# Side-chain substitutions in a minibinder against a deazaflavin-dependent nitroreductase family protein

The surface that this binder covered was largely nonpolar, a patchwork of loops, helix segments and a little strand, rich in proline and in aliphatic and aromatic side chains. It belonged to a deazaflavin-dependent nitroreductase family protein from Actinomycetes.

Target sequence: MTGRRDTLKWRLIPRLSGAEGVVMASAELPPRLARMSRGPLRLLGWGVPMGPLRLLRTRGRRSGLPRTAPVAVLAFEGRQWLVSPFGDTHWVGNARADGRAGLGRGRRLRPVRLTEIDDDRKARVLDAYRRKFRIVPFVRDAFRTPGPRPVFLVEPDG

The binder was a three-helix minibinder of 84 residues that met the target mainly through its first and third helices.

Starting sequence: GLLEQAMLFMIGAPQIARALGKKDEAGQRRFLELMRRAFRIANAYAAVKNSEDRDEEVDEELEEQFDAVLDRVLETVKRVFIDQ

Backbone model:
Amino acid sequence: MTGRRDTLKWRLIPRLSGAEGVVMASAELPPRLARMSRGPLRLLGWGVPMGPLRLLRTRGRRSGLPRTAPVAVLAFEGRQWLVSPFGDTHWVGNARADGRAGLGRGRRLRPVRLTEIDDDRKARVLDAYRRKFRIVPFVRDAFRTPGPRPVFLVEPDG
Amino acid sequence: GLLEQAMLFMIGAPQIARALGKKDEAGQRRFLELMRRAFRIANAYAAVKNSEDRDEEVDEELEEQFDAVLDRVLETVKRVFIDQ
């Protein structure tokens, strides 16, 4: 319910279940949400090299349909990790519901298993993530904001 | 959101720029110019979001500006990597 001027925008459709916008679902998916979500996804889908960035394909926890999100893969202590510095995003919720995922770039996604970590490793992983991406001011600001910062261990699935 | 996308581009931009520079130096310069604009907008957006009393109308305006710059980034990258 945060913004009335968001009524016809992308933020309102998923938050207004049962509302008028949901009744006209196709009309309620704003082009701006699609564009804002498409930037990194488009480049990664074209196979453009973007460093540690990969496409993460998860199963939508509500729909059961495949969902794709861009993520940064952290290599740390001989393992690979995903972190959400912005909290409980859609891909986090999907990964919690079903840890089987695809990770890659272009058309090649390797199967992985995501396991959320809440043990003593989490603090070290978050610190390593913050240090590795410290030149990104928004990461620093996100880590100063109260809220969850989910961490997932990435392992081959097969 | 806007800040997550800005973060991802900041992480990826050096490698994108390097790859563009191998094919089209003018395209690389355009990409870097657009990235600078996008990051300036994202910095302003982050500052507004960190204000506890901040105005959603300002947020929406910055989101529109950011989105417009990203469209130009995508066009530039597509022209060099896909259309050539």
């Amino acid at each position: 319910m945060t913004g009335r001027r968001d009524t016809l925008k992308w933020r309102l459709i998923p938050r207004l279940s049962g509302a008028e916008g949901v009744v006209m679902a196709s009309a309620e998916l704003p082009p701006r949400l699609a564009r804002m979500s498409r930037g990194p996804l488009r480049l990664l889908g074209w196979g453009v090299p973007m460093g540690p960035l990969r496409l993460l394909r998860t199963r939508g926890r509500r729909s059961g349909l495949p969902r794709t999100a861009p993520v940064a893969v952290l290599a740390f202590e001989g393992r690979q990790w995903l972190v959400s510095p912005f909290g409980d995003t859609h891909w986090v919720g999907n990964a919690r519901a079903d840890g089987r995922a695809g990770l890659g770039r272009g058309r090649r996604l390797r199967p992985v298993r995501l396991t959320e970590i809440d043990d003593d490793r989490k603090a070290r992983v978050l610190d390593a993530y913050r240090r590795k991406f410290r030149i990104v001011p928004f990461v620093r600001d996100a880590f100063r904001t109260p809220g969850p910062r989910p961490v997932f261990l990435v392992e081959p699935d097969g | 959101g806007l800040l997550e996308q800005a973060m991802l581009f900041m992480i990826g931009a050096p490698q994108i720029a390097r790859a563009l520079g191998k094919k089209d130096e003018a395209g690389q310069r355009r990409f870097l110019e657009l990235m600078r604009r996008a990051f300036r907008i994202a910095n302003a957006y982050a500052a507004v979001k960190n204000s506890e009393d901040r105005d959603e109308e300002v947020d929406e305006e910055l989101e529109e500006q950011f989105d417009a710059v990203l469209d130009r980034v995508l066009e530039t990258v597509k022209r060099v990597f896909i259309d050539q």

All structures and binding effects described here were computed, and none was measured in an experiment. Each candidate was made from the best design so far, called the parent, and was compared with it. Substitutions always refer to binder positions.

1. The first candidate was Glu4Asn + Glu63Ser. In the starting design, Glu4 on helix 1 rested against target Phe86, and Glu63 on helix 3 formed a salt bridge with target Arg32. Against the target, the pair made for an essentially unchanged binder in the prediction, and the parent was kept. The binder shifted, Asn4 only grazed Phe86, and Ser63 had no lasting partner. The salt bridge was probably worth little, as is common where water competes for both charges.

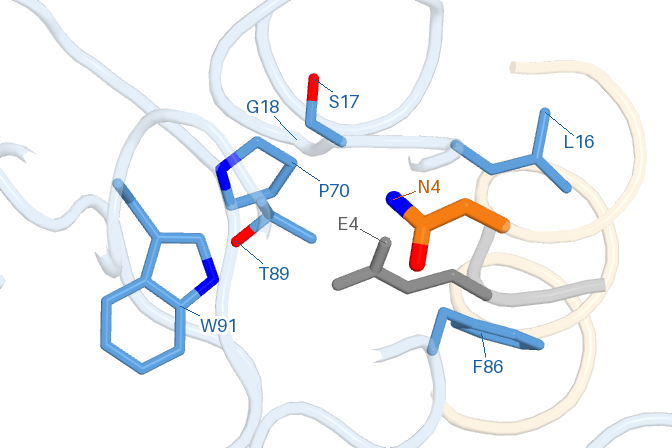
Glu4Asn is shown with the old side chain in gray, the new one in orange and target residues, including Pro70, Phe86 and Thr89, in blue. In every panel, a dashed line is a polar contact in that particular model; the text follows the consensus of the predictions, so the two can differ.

2. Asp59Leu replaced a helix 3 residue that made no consistent contact with the target. Here is what it did to this binder: it left predicted affinity about the same, so it was not carried forward. The pose moved, but Leu59 found no partner either. A nonpolar side chain presumably had little to offer without a surface to cover.

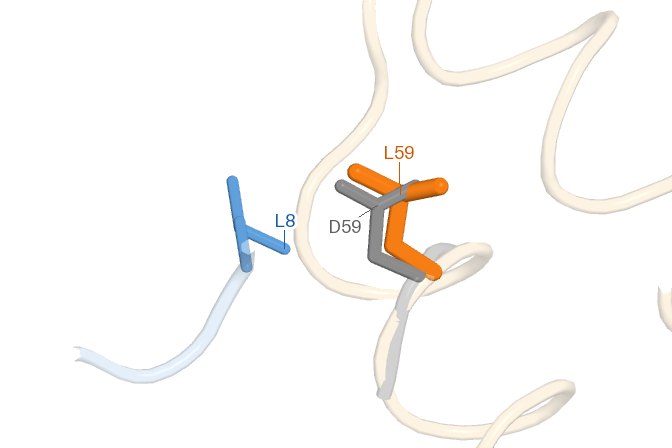
Asp59Leu is shown with target Leu8, the old binder superimposed on the new pose.

3. Gln5Val altered a helix 1 residue that hydrogen-bonded to the backbone of target Met36 and lay against Met36, Ser37 and Pro40. With valine in place, modeled binding stayed level, and the parent remained. Val5 still touched Met36 and Pro40 but lost the hydrogen bond, while binder Glu63 gained contact with Met36. A compact nonpolar side chain appeared to be an adequate substitute here.

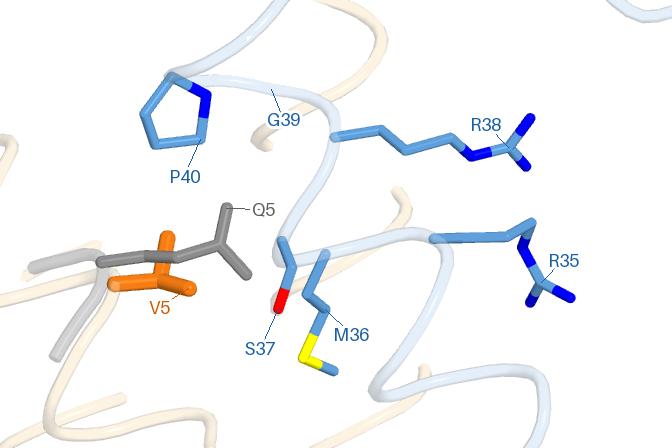
Gln5Val is shown beside the target stretch from Arg35 to Pro40.

4. Next came Ile82Ala, near the end of helix 3, where isoleucine leaned on target Trp46. Predicted affinity for the target worsened, and the substitution was dropped. The candidate could not be placed reliably on the target, so its contacts were unknown. A likely explanation was that alanine's lone methyl group could not cover the tryptophan ring as isoleucine had.

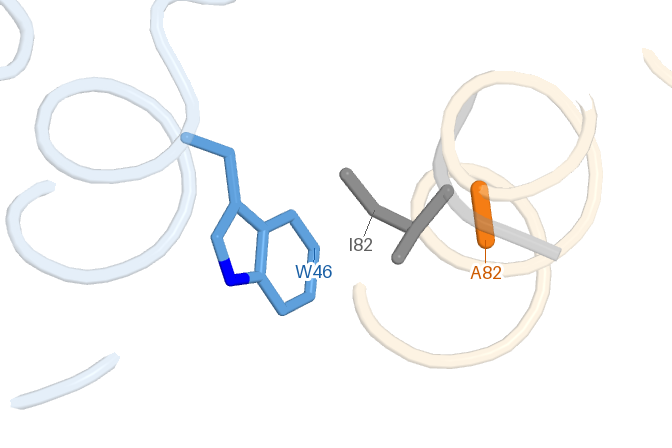
Ile82Ala is shown with target Trp46, the candidate superimposed on the parent's pose.

5. Gln5Gly + Ile11Ala changed two helix 1 residues. Gln5 met target Met36, Ser37 and Pro40, while Ile11 sat among target Pro52, Leu53 and Phe133. The pair made for a far worse predicted binder and was discarded. No dependable pose emerged. Alanine may have left a hollow in a nonpolar patch, and glycine may have loosened the helix, but the two effects could not be separated.

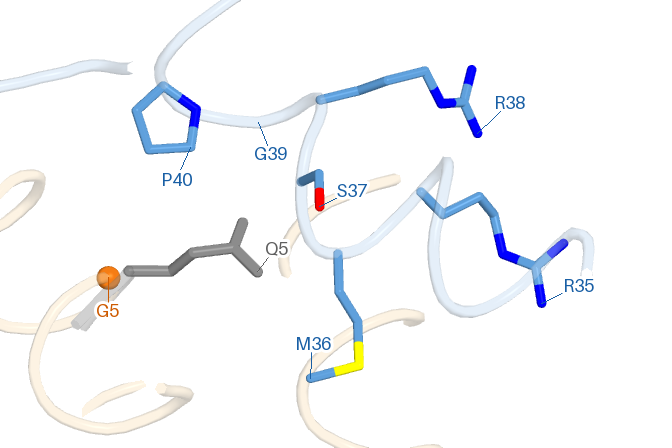
Gln5Gly is shown with target Arg35 through Pro40, the candidate superimposed on the parent's pose.

6. Ile16Trp + Asp59Glu combined a change on helix 1, where Ile16 touched target Val48 and Met50, with one at a position that had no regular partner. Together they lowered computed affinity, and the parent stood. The bound arrangement was too uncertain to read. Since position 59 had already tolerated leucine, suspicion fell on the tryptophan, which may have been too large for the space beside this target loop.

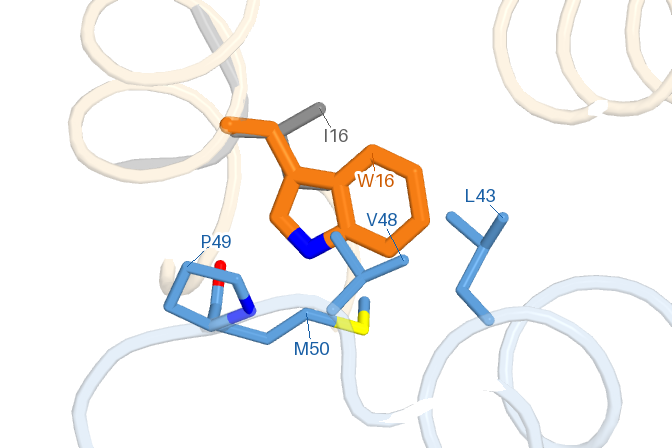
Ile16Trp is shown with target Leu43, Val48, Pro49 and Met50, the candidate superimposed on the parent's pose.

7. Gln15Phe replaced a helix 1 glutamine that lay along target Met50 and Gly51. With phenylalanine in place, predicted binding rose sharply, and this candidate became the parent. Phe15 kept those contacts and reached target Pro52 as well, and in the adjusted pose binder Leu74 met target Trp46. Glycine leaves a loop's backbone exposed, and proline pairs well with aromatic rings, so a flat nonpolar ring probably suited this spot better than a flexible amide.

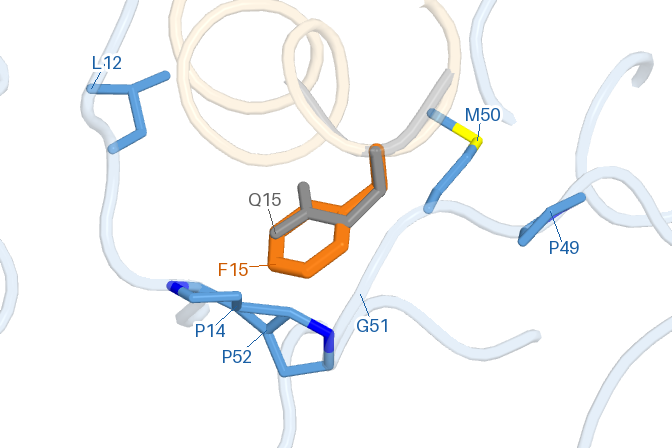
Gln15Phe is shown with target Pro49, Met50, Gly51 and Pro52, the old binder superimposed on the new pose.

8. The next candidate carried Gln5Tyr + Asp67Tyr. In the new parent, Gln5 hydrogen-bonded to the backbone of target Gly39 and touched Pro40, while Asp67 on helix 3 only brushed target Arg35. Expected affinity worsened, and neither substitution was kept. Tyr5 bonded to the backbone of target Ser37 and lay against Ser37 and Pro40, and Tyr67 reached target Met36. However, the binder moved, and its Leu74 lost target Arg42 and Trp46. The rings may have made their local contacts at the expense of packing farther along helix 3.

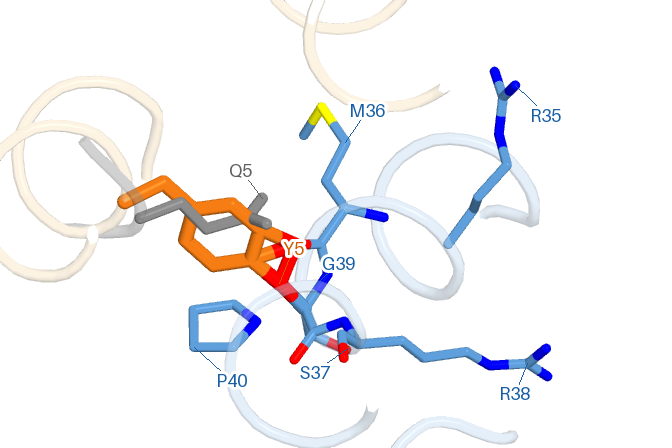
Gln5Tyr is shown with nearby target residues, including Ser37, Gly39 and Pro40.

9. Met10Gln changed a helix 1 residue that rested on target Val136, Pro137 and Phe138. Against the target, it made for a better binder in the model, and it joined Phe15 in the parent. Gln10 kept the same neighbors and added a hydrogen bond to the backbone of Phe138. As the pose adjusted, binder Leu3 gained target Phe86, binder Ile11 gained Val136, and binder Met7 exchanged Val136 for target Pro85. Glutamine has roughly the reach of methionine, so it probably preserved the fit while satisfying a polar backbone group.

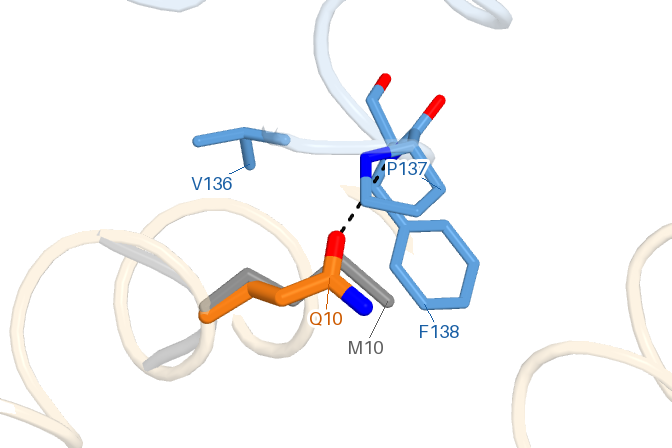
Met10Gln is shown with target Val136, Pro137 and Phe138, the old binder superimposed on the new pose.

10. Glu61Trp put a large ring on helix 3, where glutamate had no stable contact with the target. Here is what it did: it kept predicted affinity about the same, and the parent was retained. In a shifted pose, Trp61 touched target Ile13 and Leu16, outside the main site. The contacts did not explain why this extra packing brought no gain.

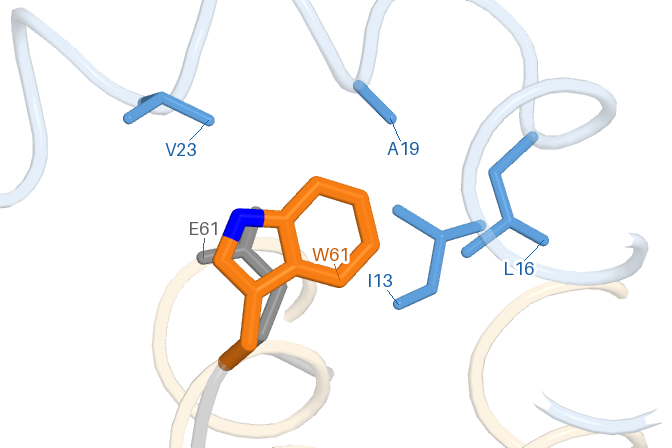
Glu61Trp is shown with target Ile13, Leu16, Ala19 and Val23, the old binder superimposed on the new pose.

11. Ser51Glu + Asp67Trp paired a loop position that had no steady partner with Asp67, which in this parent touched target Arg35 and Met36 and formed a salt bridge with the arginine. With both in place, computed binding stayed level, and neither was adopted. The pose moved, Glu51 remained unengaged, and Trp67 lay against Arg35 and Met36 without the salt bridge. Either packing made up for the charge pair, or neither interaction mattered much.

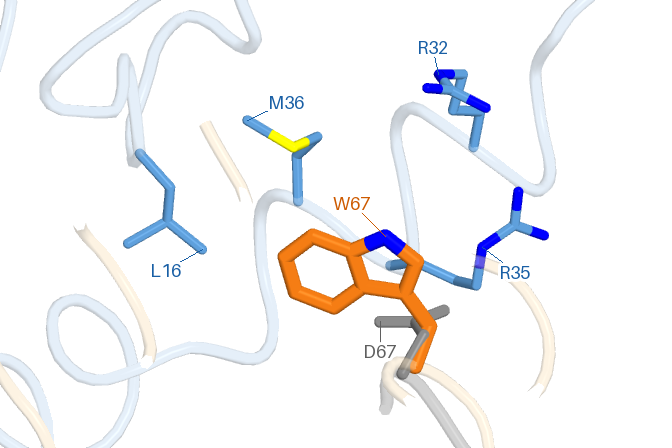
Asp67Trp is shown with target Leu16, Arg32, Arg35 and Met36.

12. Next came Asp53Ser + Glu57Ile, in a binder loop and on helix 3 respectively, where neither acid held a lasting target contact. Predicted affinity was maintained, and the parent stayed. The new residues were no more engaged than the old ones, which probably explained the result. A shift in pose also separated binder Phe39 from target Phe138 at no evident cost.

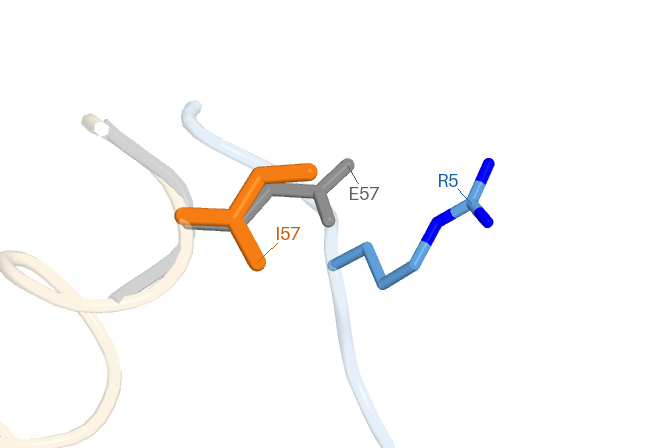
Glu57Ile is shown with target Arg5, the old binder superimposed on the new pose.

13. Gln5Phe + Ile16Val altered two positions on helix 1. In this parent, Gln5 bonded to the backbone of target Met36 and touched Pro40, and Ile16 lay against target Val48 and Met50. The pair made for a worse binder in the prediction and was set aside. Val16 kept the same partners, while Phe5 lost the hydrogen bond and spread over target Met36, Ser37, Pro40 and Pro70. The binder shifted, its Phe9 gaining Met50, its Leu8 losing Pro40 and its Phe39 losing target Phe138. Together with candidate 8, this suggested that a ring at position 5 displaced the binder, though neither candidate tested that alone.

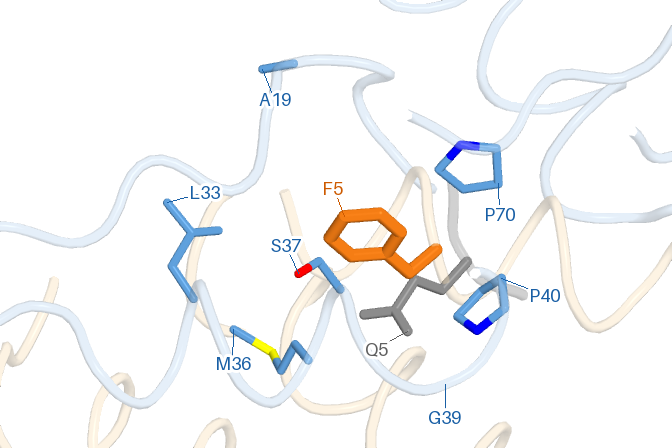
Gln5Phe is shown with nearby target residues, including Met36, Ser37, Pro40 and Pro70.

14. Asp71Tyr replaced a helix 3 aspartate that formed a salt bridge with target Arg35. The substitution left modeled affinity essentially unchanged and was not carried forward. The pose moved, and Tyr71 settled on no target residue. As at positions 63 and 67, a salt bridge to one of the target's arginines appeared dispensable.

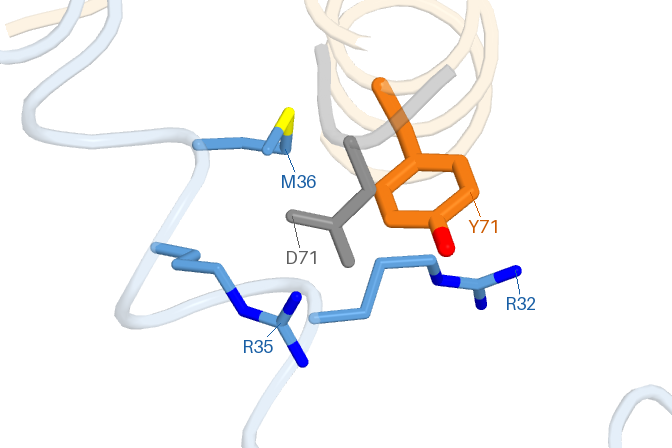
Asp71Tyr is shown with target Arg32, Arg35 and Met36.

15. Glu61Tyr placed a different ring at the helix 3 position where glutamate lacked a regular partner. With tyrosine in place, predicted binding stayed level, and the parent was kept. In an altered pose, Tyr61 touched target Trp10, and binder Glu57 formed a salt bridge with target Arg4. Both rings tried here had reached the target's N-terminal segment without benefit, suggesting that it offered little useful grip.

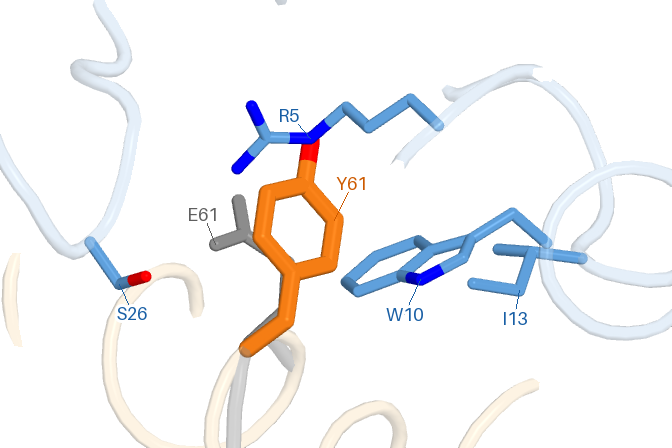
Glu61Tyr is shown with target Arg5, Trp10, Ile13 and Ser26, the old binder superimposed on the new pose.

16. The next candidate carried Ile16Val + Leu70Val. Ile16 touched target Val48 and Met50, whereas Leu70 on helix 3 had no consistent target contact. Predicted affinity improved greatly, and both substitutions entered the parent. Val16 kept the same partners, Val70 just grazed target Gly39, and binder Phe9 lost target Leu43 as the pose shifted. These contacts did not explain so large a gain, although smaller side chains may have let the helices settle more comfortably. Neither substitution could take the credit alone, because Val70 was never tried separately and Val16 had also been part of candidate 13, which fared worse than its parent.

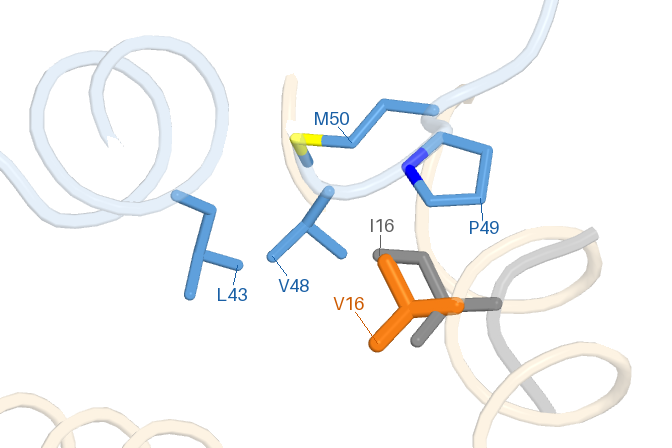
Ile16Val is shown with target Leu43, Val48, Pro49 and Met50.

17. Phe39Ser + Phe81Ile replaced two rings, Phe39 on helix 2 beside target Phe138 and Phe81 on helix 3 beside target Val48. Against the target, the pair made for a binder of about the same predicted strength, and the parent remained. Ser39 made no lasting contact, and Ile81 only skimmed Val48. Both rings seemed secondary to the interface, perhaps because helix 1 also covered those target residues.

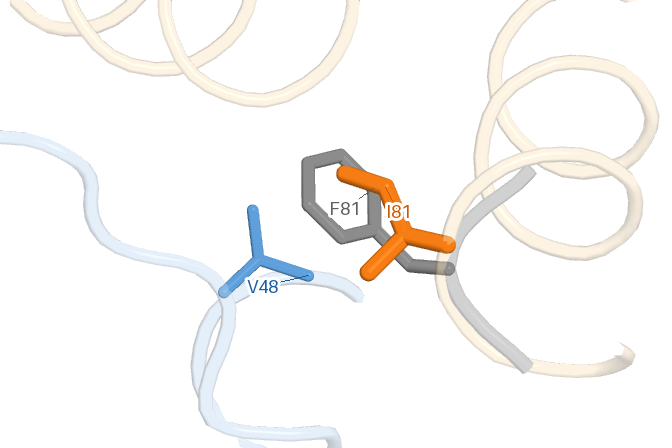
Phe81Ile is shown with target Val48, the old binder superimposed on the new pose.

18. Glu4Phe + Met7Phe introduced two rings near the start of helix 1. Glu4 rested on target Phe86, and Met7 lay among target Pro85, Phe86, Phe138 and Val139. Here is what the pair did: it lowered computed affinity steeply, and it was rejected. Phe4 touched target Pro70 and Phe86, while Phe7 kept methionine's partners except Pro85. The binder shifted, its Leu3 lost Phe86, and its Gln10 lost both target Pro137 and the hydrogen bond to Phe138. Rigid rings probably fitted poorly where flexible chains had lain, though either substitution or both could have been responsible.

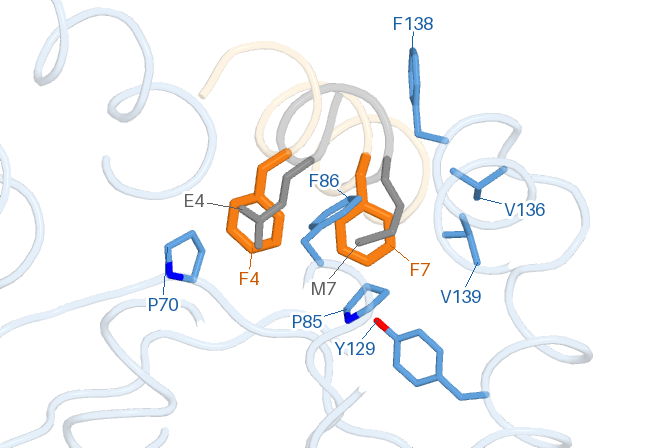
Glu4Phe + Met7Phe is shown with nearby target residues, including Pro70, Pro85, Phe86, Phe138 and Val139.

The best design overall was candidate 16, which differed from the start by Met10Gln + Gln15Phe + Ile16Val + Leu70Val. It was predicted to bind far better than the starting design, and its interface was modeled with confidence.

Final sequence: GLLEQAMLFQIGAPFVARALGKKDEAGQRRFLELMRRAFRIANAYAAVKNSEDRDEEVDEELEEQFDAVVDRVLETVKRVFIDQ

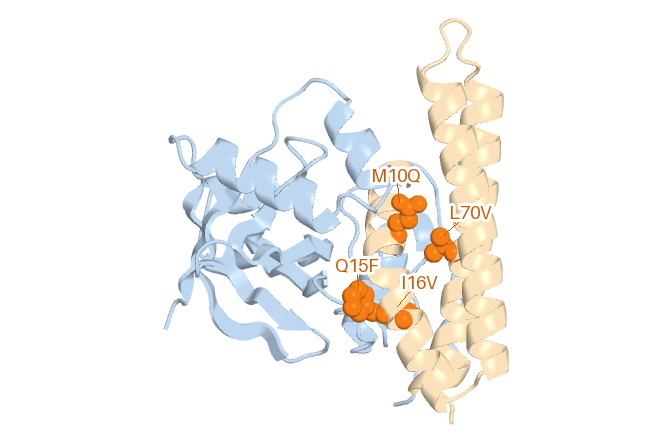
The whole final complex is shown with the target in pale blue, the binder in pale orange and the side chains that differ from the start as orange spheres.

Against this target, the predictions favored a closely fitted, mostly nonpolar face on helix 1. The clearest preferences, each shown by a single substitution, were phenylalanine at binder position 15, over target Met50, Gly51 and Pro52, and glutamine at position 10, bonded to the backbone of target Phe138. Around them, the best design kept a flexible Met7 between target Phe86 and Phe138, and aliphatic Leu8 and Ile11 against target Leu53, although none of these was varied alone. Valines at positions 16 and 70 were favored as a pair, and position 5 accepted glutamine or valine. On helix 3, Leu74, Lys78 and Ile82 covered target Trp46, and position 82 appeared to need more nonpolar bulk than alanine offered.

The predictions argued against stripping the side chains at positions 5 and 11 together, and against large rings at positions 5 and 16 or at 4 and 7 jointly, with the caution that all of these came from paired substitutions. They gave little reward for salt bridges to target Arg32 and Arg35, or for reaching toward the target's N-terminal segment. What they favored was a side chain matched in size and polarity to each part of the central site.